The target was a thioredoxin-like fold domain-containing protein from the PVC group, possibly one domain of a longer chain.

Target sequence: MLVWSVLAQGKSPDWSSKSNVVTTVATDKIPSSWFYKAKGYEKALELQKETGADIFIVFTRDVPTDQKGLCEWFQQKSLENNKVKKYLKNYLRVEIPLPANPDCQKLAEQFQVGKCPAVFIVQPKGWKQYCKVFSWDNKKPELIEPEALIDSFRTRSSSWYSMQDSESKQ

Starting binder, an 82-residue minibinder and the first template: SIEELEEKIFKILQRELAKALLAGDNKKAEQFKKALLKLIKKAPTKEEKGQKIQDVVNVLEMNDVDEKLIKEVVRYFKRELQ

Modelled complex:
């Protein structure tokens, strides 16, 4: 069941054709900390031009209580998992707390964020891909296993991110 | 501007398609798919059409629309854009 979103997107369908140009990512220029709010996203976009890195963006919300709980659960279990944390170091990481301020709300509208947490990967050409971070089997949310979550992020990212795994397995 | 209005309509149609699919309302879903297709066809390049299709997929996934239904929507768009 966790496999459906990973497998559905592990194949690069024609309609989601990414650039076939091999990109480079200047990993030494990626900050160790997260960018915050809409102004943080603007800074991440500028640094994306310099580094070639994809952006990992998370929209969070404190209300209603169930969404707050899902946001905390995702942050505490998935983002703090050592493998996921290490994998995400090569991304420009952004958190958009909602509603925070008008610019954050406008950004959420641009991404058409509904329920939080909402995760997207934004590629340098502006392609954004939504990442499911829970499985909803039996109408209840379950965390996606770290390795499957990383695979899901990788398949939604620019090609550089897939090529790093091939090299590391050799 | 007309372009800004079309973008707002495009976003509304995406959400309405998701609602129709979740409700099993096939007539509304067909209407919204056709309206979305008209706007996707206006994009000048294959790459821009692909980005708009991906925007639709994002909204459907965000609203927990079944993967099988999402694939059918994408298949419809690809056939009609050939």
């Amino acid at each position: 069941m966790l496999v459906w979103s990973v497998l559905a997107q592990g194949k690069s369908p024609d309609w989601s054709s990414k650039s076939n140009v091999v990109t480079t990512v200047a990993t030494d220029k990626i900050p160790s900390s997260w960018f915050y709010k809409a102004k943080g996203y603007e800074k991440a976009l500028e640094l994306q031009k310099e580094t070639g890195a994809d952006i990992f963006i998370v929209f969070t919300r404190d209300v209603p209580t169930d969404q707050k709980g899902l946001c905390e659960w995702f942050q505490q279990k998935s983002l703090e998992n050592n493998k996921v944390k290490k994998y995400l170091k090569n991304y420009l990481r952004v958190e958009i707390p909602l509603p925070a301020n008008p610019d954050c709300q406008k950004l959420a509208e641009q991404f058409q964020v509904g329920k939080c947490p909402a995760v997207f990967i934004v590629q340098p050409k502006g392609w954004k891909q939504y990442c499911k971070v829970f499985s909803w089997d039996n109408k209840k949310p379950e965390l996606i296993e770290p390795e499957a979550l990383i695979d899901s992020f990788r398949t939604r990212s620019s090609s550089w991110y897939s090529m790093q795994d091939s090299e590391s397995k050799q | 501007s007309i372009e800004e209005l079309e973008e707002k309509i495009f976003k509304i149609l995406q959400r309405e398609l998701a609602k129709a699919l979740l409700a099993g309302d096939n007539k509304k879903a067909e209407q919204f798919k056709k309206a979305l297709l008209k706007l996707i066809k206006k994009a000048p390049t294959k790459e821009e059409k692909g980005q708009k299709i991906q925007d639709v997929v994002n909204v459907l996934e965000m609203n927990d629309v079944d993967e099988k239904l999402i694939k059918e929507v994408v298949r419809y768009f690809k056939r009609e854009l050939q």

Every structure and every binding outcome reported here was computed from predicted models; nothing was measured in the laboratory.

Step 1 combined the edits R15K, E47K, I53T and E67R. In the template, R15 on helix 1 hydrogen-bonded to the target's Q112, and E47 on helix 3 formed a salt bridge with the target's K125; I53 and E67 had no steady target contact. Applied to this binder, the four edits together were predicted to be detrimental to binding the target, by a plain margin, and the template was kept. The binder shifted in its pose, K15 hardly reached Q112, and K47 made only marginal contact with K125 and W127. A likely contributor was charge: E47K set a lysine against a lysine.

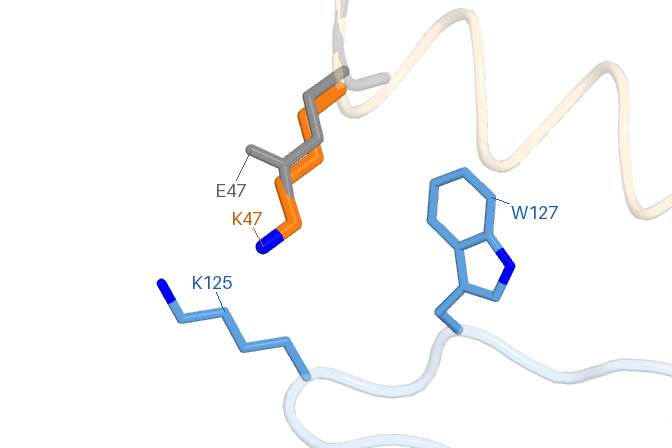
Close-up of E47K, with the old side chain in gray, the new one in orange and the target's K125 and W127 in blue. The close-ups each come from a single predicted structure, whose polar contacts are dashed; the discussion ignores those that don't recur across predictions.

Step 2 paired K11A with Q14N, both on helix 1. K11 had packed against the target's Q112, and Q14 had hydrogen-bonded to the same residue. Predicted binding by the K11A, Q14N variant surpassed that of the template, and the pair was carried forward. A11 still packed against Q112, N14 kept a hydrogen bond to it, and the binder's N58 gained packing on F120. The smaller side chains may have suited this spot better, though the pair was not separated.

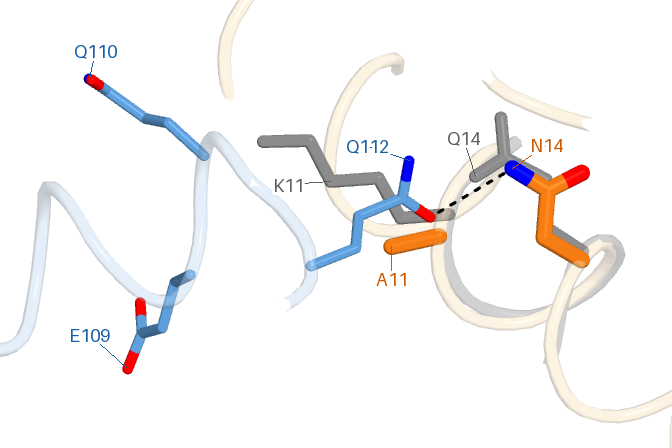
Close-up of K11A and Q14N with the target's E109, Q110 and Q112.

Step 3 brought three helix 3 edits, Q54Y, V59T and M62F. Q54 had packed on the target's W127 and Q129, V59 on Q112, and M62 on Q112, F120 and Y130. It was binding to the target that was assessed, and the variant was predicted to bind far less strongly than the template, which stayed in place. The model gave no reliable placement for the new side chains, so the contacts do not show which edit did the harm.

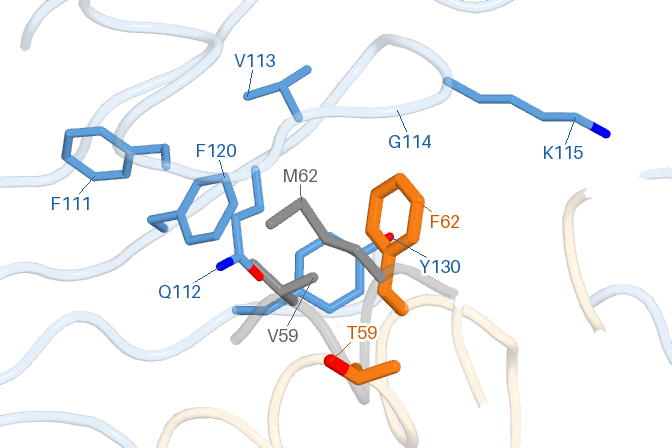
Close-up of V59T and M62F with the target's F111, Q112, V113, G114, K115, F120 and Y130.

Step 4 made the edits E4G, K71N and Q82V. E4 on helix 1 had formed a salt bridge with the target's K106; K71 on helix 4 and Q82 at the chain's end had touched nothing steadily. Carrying these edits, the complex was predicted to be about as stable as the template's, and the template was retained. G4 lost the salt bridge, N71 and V82 made no steady contact, and E47 gained packing on the target's S17. The E4–K106 pair may therefore contribute little, unless another change compensated for its loss.

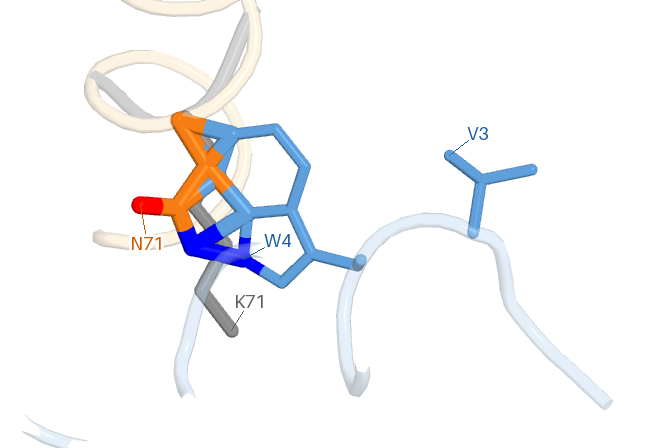
Close-up of K71N with the target's V3 and W4.

Step 5 joined N14S, Q54L and L81W. N14 had hydrogen-bonded to the target's Q112, Q54 had packed on W127 and Q129, and L81 on helix 4 had no steady contact. The three edits likely made a much looser binder than the template, which was left unchanged. The pose shifted, S14 all but lost Q112, L54 kept Q129 but not W127, and W81 found no steady partner. Leucine's lack of hydrogen-bonding groups may have suited the polar Q129 poorly, but the edits were not tested apart.

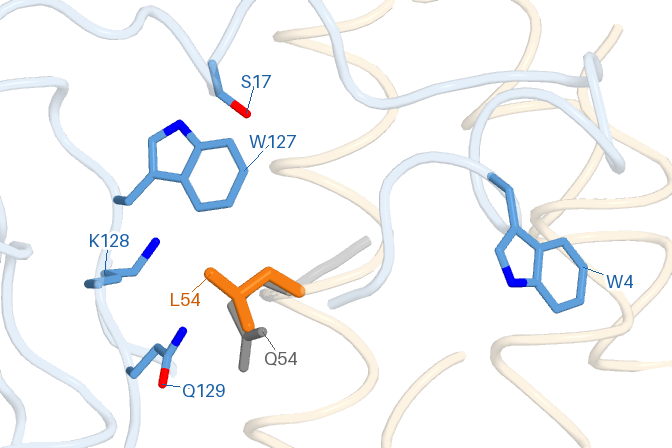
Close-up of Q54L with the target's W4, S17, W127, K128 and Q129.

Step 6 introduced K46L, K49E and G50F near the start of helix 3. K46 had packed on the target's W15, G50 had come only marginally close to W15 and W127, and K49 had no steady contact. Applied to this binder, the set was predicted to be strongly detrimental to binding the target, and the template stood. F50 packed on W127, as did the binder's L81, and E61 formed a salt bridge with R156. However, the pose shifted, L46 lost W15, E49 stayed without steady contact, and both A11 and N14 lost Q112. Phenylalanine is far bulkier than glycine and may have forced the move.

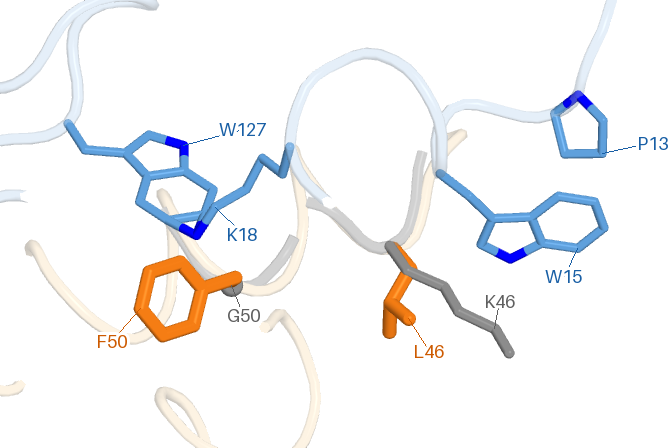
Close-up of K46L and G50F with the target's P13, W15, K18 and W127.

Step 7 combined A11L, V57F and Q82Y. A11 had packed on the target's Q112, while V57 on helix 3 and Q82 had no steady contact. Predicted binding by this variant plainly trailed that of the template, which was not replaced. L11 still packed on Q112 and added a hydrogen bond from its own backbone, Y82 packed on W15, Q54 hydrogen-bonded to Q129, and E61 paired with R156; F57 made no steady contact. Against these gains, N58 lost its packing on F120 and Q129. The larger side chains may have disturbed the fit around N58.

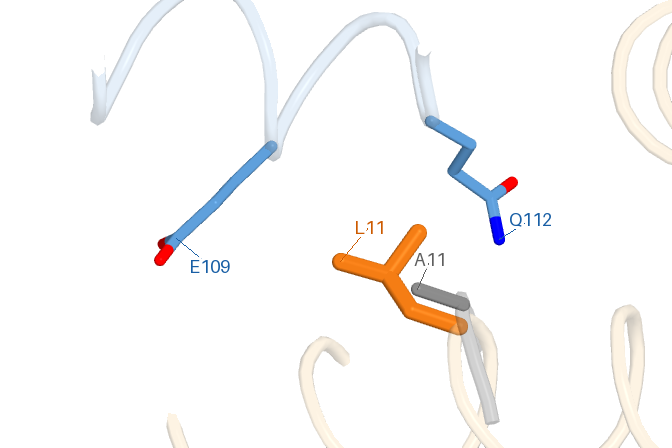
Close-up of A11L with the target's E109 and Q112.

Step 8 paired Q51L with M62H on helix 3. Q51 had packed on the target's W127, and M62 on Q112, F120 and Y130. It was binding to the target that was assessed, and the variant was predicted to bind far less strongly than the template, which was kept. The new side chains had no dependable modelled position, so the contacts cannot explain the drop or divide it between the edits.

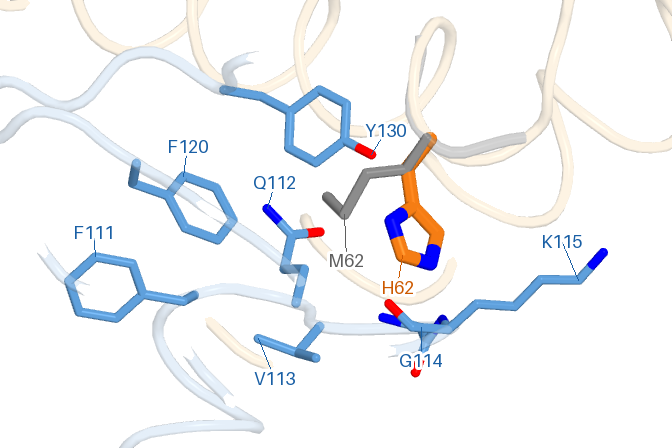
Close-up of M62H, laid onto the earlier design's pose, with the target's F111, Q112, V113, G114, K115, F120 and Y130.

Step 9 made the edits D55Y, E61L and L81I. D55 on helix 3 had formed a salt bridge with the target's K128, E61 had packed on Y130, and L81 had no steady contact. Carrying these edits, the complex was predicted to be plainly less stable than the template's, and the template remained. Y55 hydrogen-bonded to K128 and packed on it, L61 packed on Y130 and K132, and I81 stayed without steady contact, but N58 lost its packing on Q129. Removing two negative charges near target lysines may have cost more than the new packing returned.

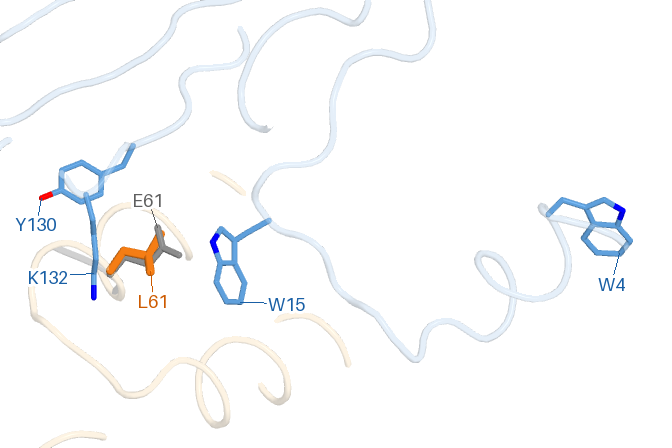
Close-up of E61L with the target's W4, W15, Y130 and K132.

Step 10 paired Q51E with N58R on helix 3. Q51 had packed on the target's W127. N58 had packed on F120, Q129 and Y130, and its side chain had hydrogen-bonded to the backbone of K128 and Y130. The pair likely made a much looser binder than the template, which was not altered. No trustworthy placement emerged for either new residue. Arginine is larger than asparagine and positively charged, which may have suited a site beside K128 poorly.

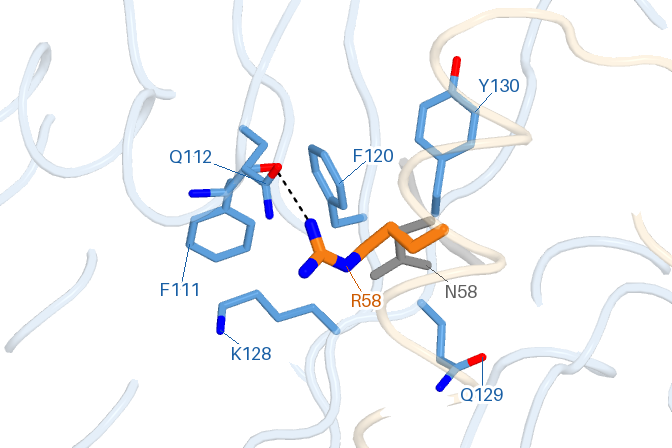
Close-up of N58R with the target's F111, Q112, F120, K128, Q129 and Y130.

Step 11 combined D55Y, N58V and L81G. D55 had its salt bridge with the target's K128, N58 had the packing and backbone hydrogen bonds described in step 10, and L81 had no steady contact. Applied to this binder, the set was predicted to be strongly detrimental to binding the target, and the template was retained. The new contacts could not be read with confidence. Valine cannot make side-chain hydrogen bonds, a plausible part of the loss.

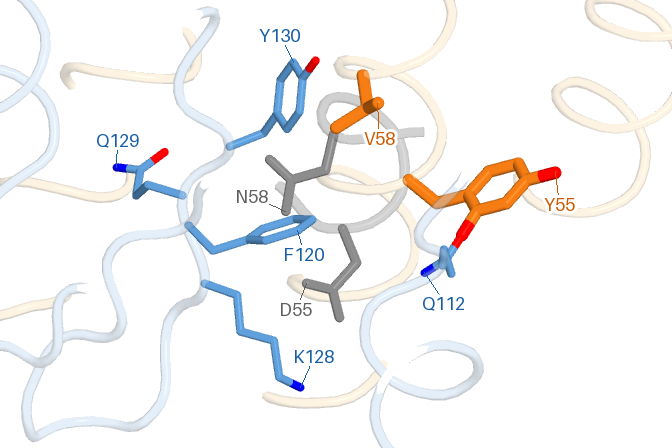
Close-up of D55Y and N58V with the target's Q112, F120, K128, Q129 and Y130.

Step 12 paired F10M on helix 1 with N58F. F10 had only grazed the target's Q112, whereas N58 had the same packing and backbone hydrogen bonds as before. Predicted binding by this variant trailed that of the template by a wide margin, and the template did not change. The interface was again not modelled reliably. Phenylalanine could pack on aromatic neighbors but could not replace asparagine's hydrogen bonds.

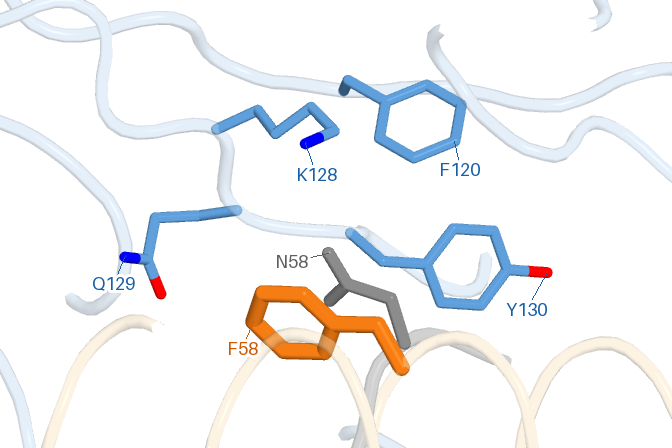
Close-up of N58F with the target's F120, K128, Q129 and Y130.

Step 13 paired Q51Y with N58D. Q51 had packed on the target's W127, and N58 had again held F120, Q129, Y130 and the backbone of K128 and Y130. It was binding to the target that was assessed, and the variant was predicted to bind far less strongly than the template, which was kept. Neither new residue was placed with confidence. Aspartate is close to asparagine in size but lacks its amide, so the amide itself may matter, although Q51Y could also have contributed.

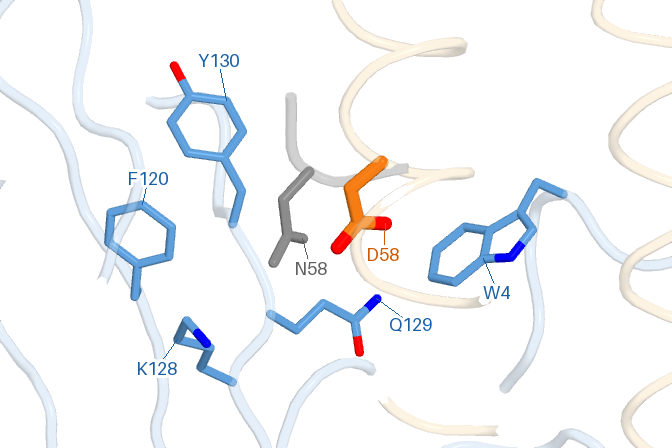
Close-up of N58D, laid onto the earlier design's pose, with the target's W4, F120, K128, Q129 and Y130.

Step 14 made the edits E30L, D55G and M62Q. E30 on helix 2 had no steady contact, D55 had its salt bridge with the target's K128, and M62 had packed on Q112, F120 and Y130. Carrying these edits, the complex was predicted to be plainly more stable than the template's, and all three were carried forward. Q62's side chain hydrogen-bonded to the backbone of Q112 and G114 and still packed on Y130; L30 had no steady contact, and G55 lost the salt bridge. The polar glutamine may have repaid that loss, but no variant isolated it.

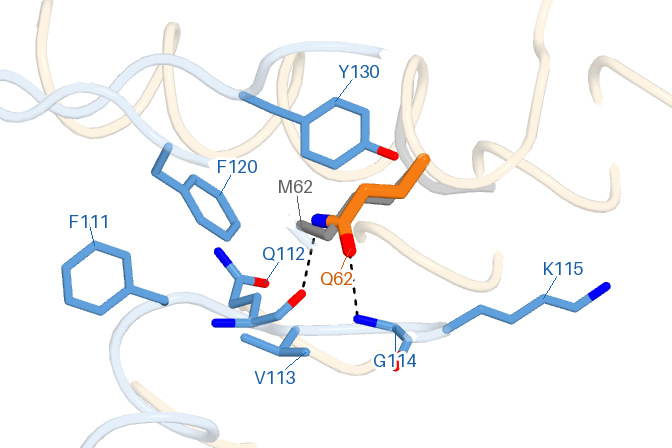
Close-up of M62Q with the target's F111, Q112, V113, G114, K115, F120 and Y130.

Step 15 combined L5R and I12K on helix 1, I40M on helix 2 and V56T on helix 3. None of the four original residues had a steady target contact. Together the edits likely made a plainly tighter binder than the template, and they were carried forward. The new residues did not touch the target steadily either. Elsewhere, Q54 gained a hydrogen bond to Q129 but lost packing on W4, and N58 lost packing on Q129. These mixed changes do not explain the gain.

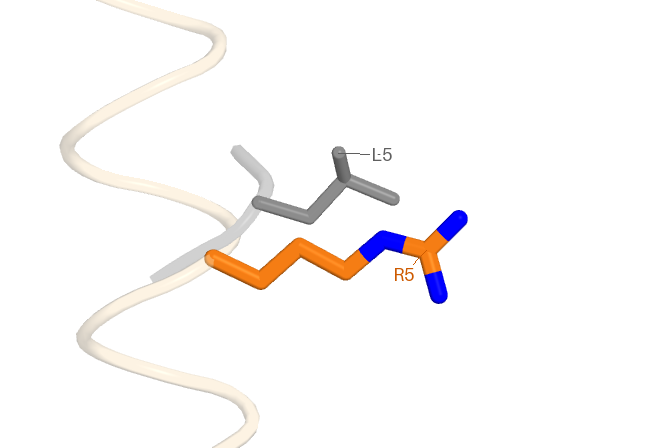
Close-up of L5R, with no target residue close enough to be drawn.

Step 16 made the edits K46D, Q51M and E80Q. K46 and E80 had no steady contact, while Q51 had packed on the target's W127 and its side chain had hydrogen-bonded to the backbone of K125. Applied to this binder, the set was predicted to be roughly neutral for binding the target, and the template was kept. M51 packed on G126 and W127 without the hydrogen bond, D46 packed on P13, K49 gained packing on W15, and Q80 stayed without steady contact. Added nonpolar packing may have offset the lost hydrogen bond.

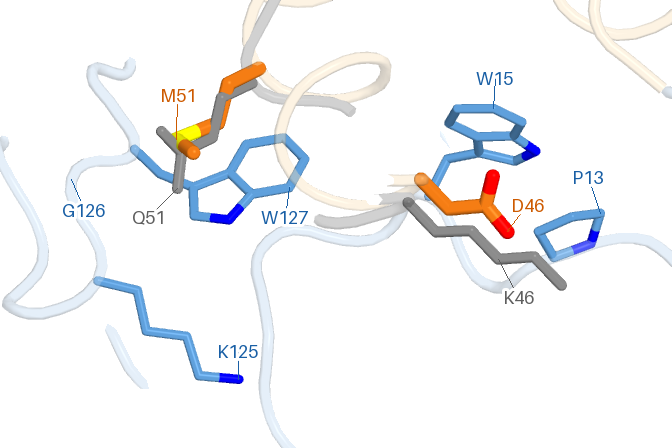
Close-up of K46D and Q51M with the target's P13, W15, K125, G126 and W127.

The template after step 15 was the best design overall, predicted to bind far better than the starting binder. It carried K11A, Q14N, E30L, D55G, M62Q, L5R, I12K, I40M and V56T.

Final binder: SIEEREEKIFAKLNRELAKALLAGDNKKALQFKKALLKLMKKAPTKEEKGQKIQGTVNVLEQNDVDEKLIKEVVRYFKRELQ

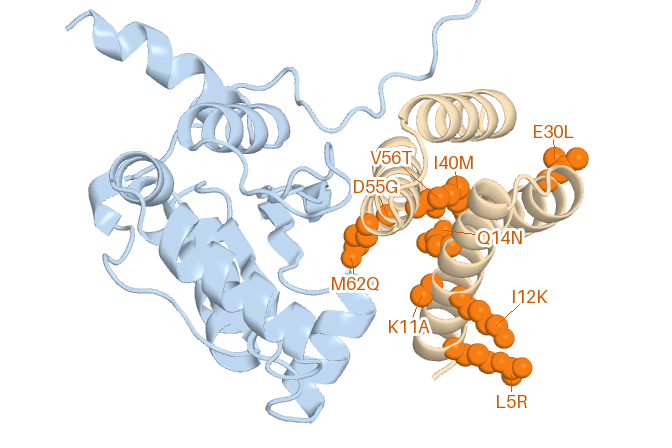
The whole final complex, with the target in pale blue, the binder in pale orange and the side chains that differ from the start as orange spheres.

The predictions favor a binder that lays helix 3 along the target's W127–Y130 strand, with helix 1 resting on Q112. Position 58 gave the most consistent signal: asparagine packed on F120 and Y130 and hydrogen-bonded to the backbone of K128 and Y130, and arginine, valine, phenylalanine and aspartate all accompanied large predicted losses, though always alongside other edits. Position 62 favored glutamine, which reached the backbone of Q112 and G114; phenylalanine and histidine appeared only in much weaker variants.

Glutamine was the safest choice at positions 51 and 54, facing W127 and, from 54, Q129. Methionine at 51 was tolerated in its one combination, while leucine, glutamate and tyrosine there, and tyrosine or leucine at 54, came with large losses. On helix 1, small alanine at 11 and asparagine at 14 suited Q112, and valine at 59 was best left in place.

Near the target's lysines, acidic E47 is favored over lysine, and E61 over leucine, with the usual doubt about shared edits. Not every salt bridge was needed: those of E4 and D55 were each lost without a net predicted penalty. Bulk at position 50 is best avoided, as is any trade of helix 3's polar contacts for size alone. Finally, the gain from step 15 shows that residues away from the interface can matter to the prediction even when the contacts do not say why.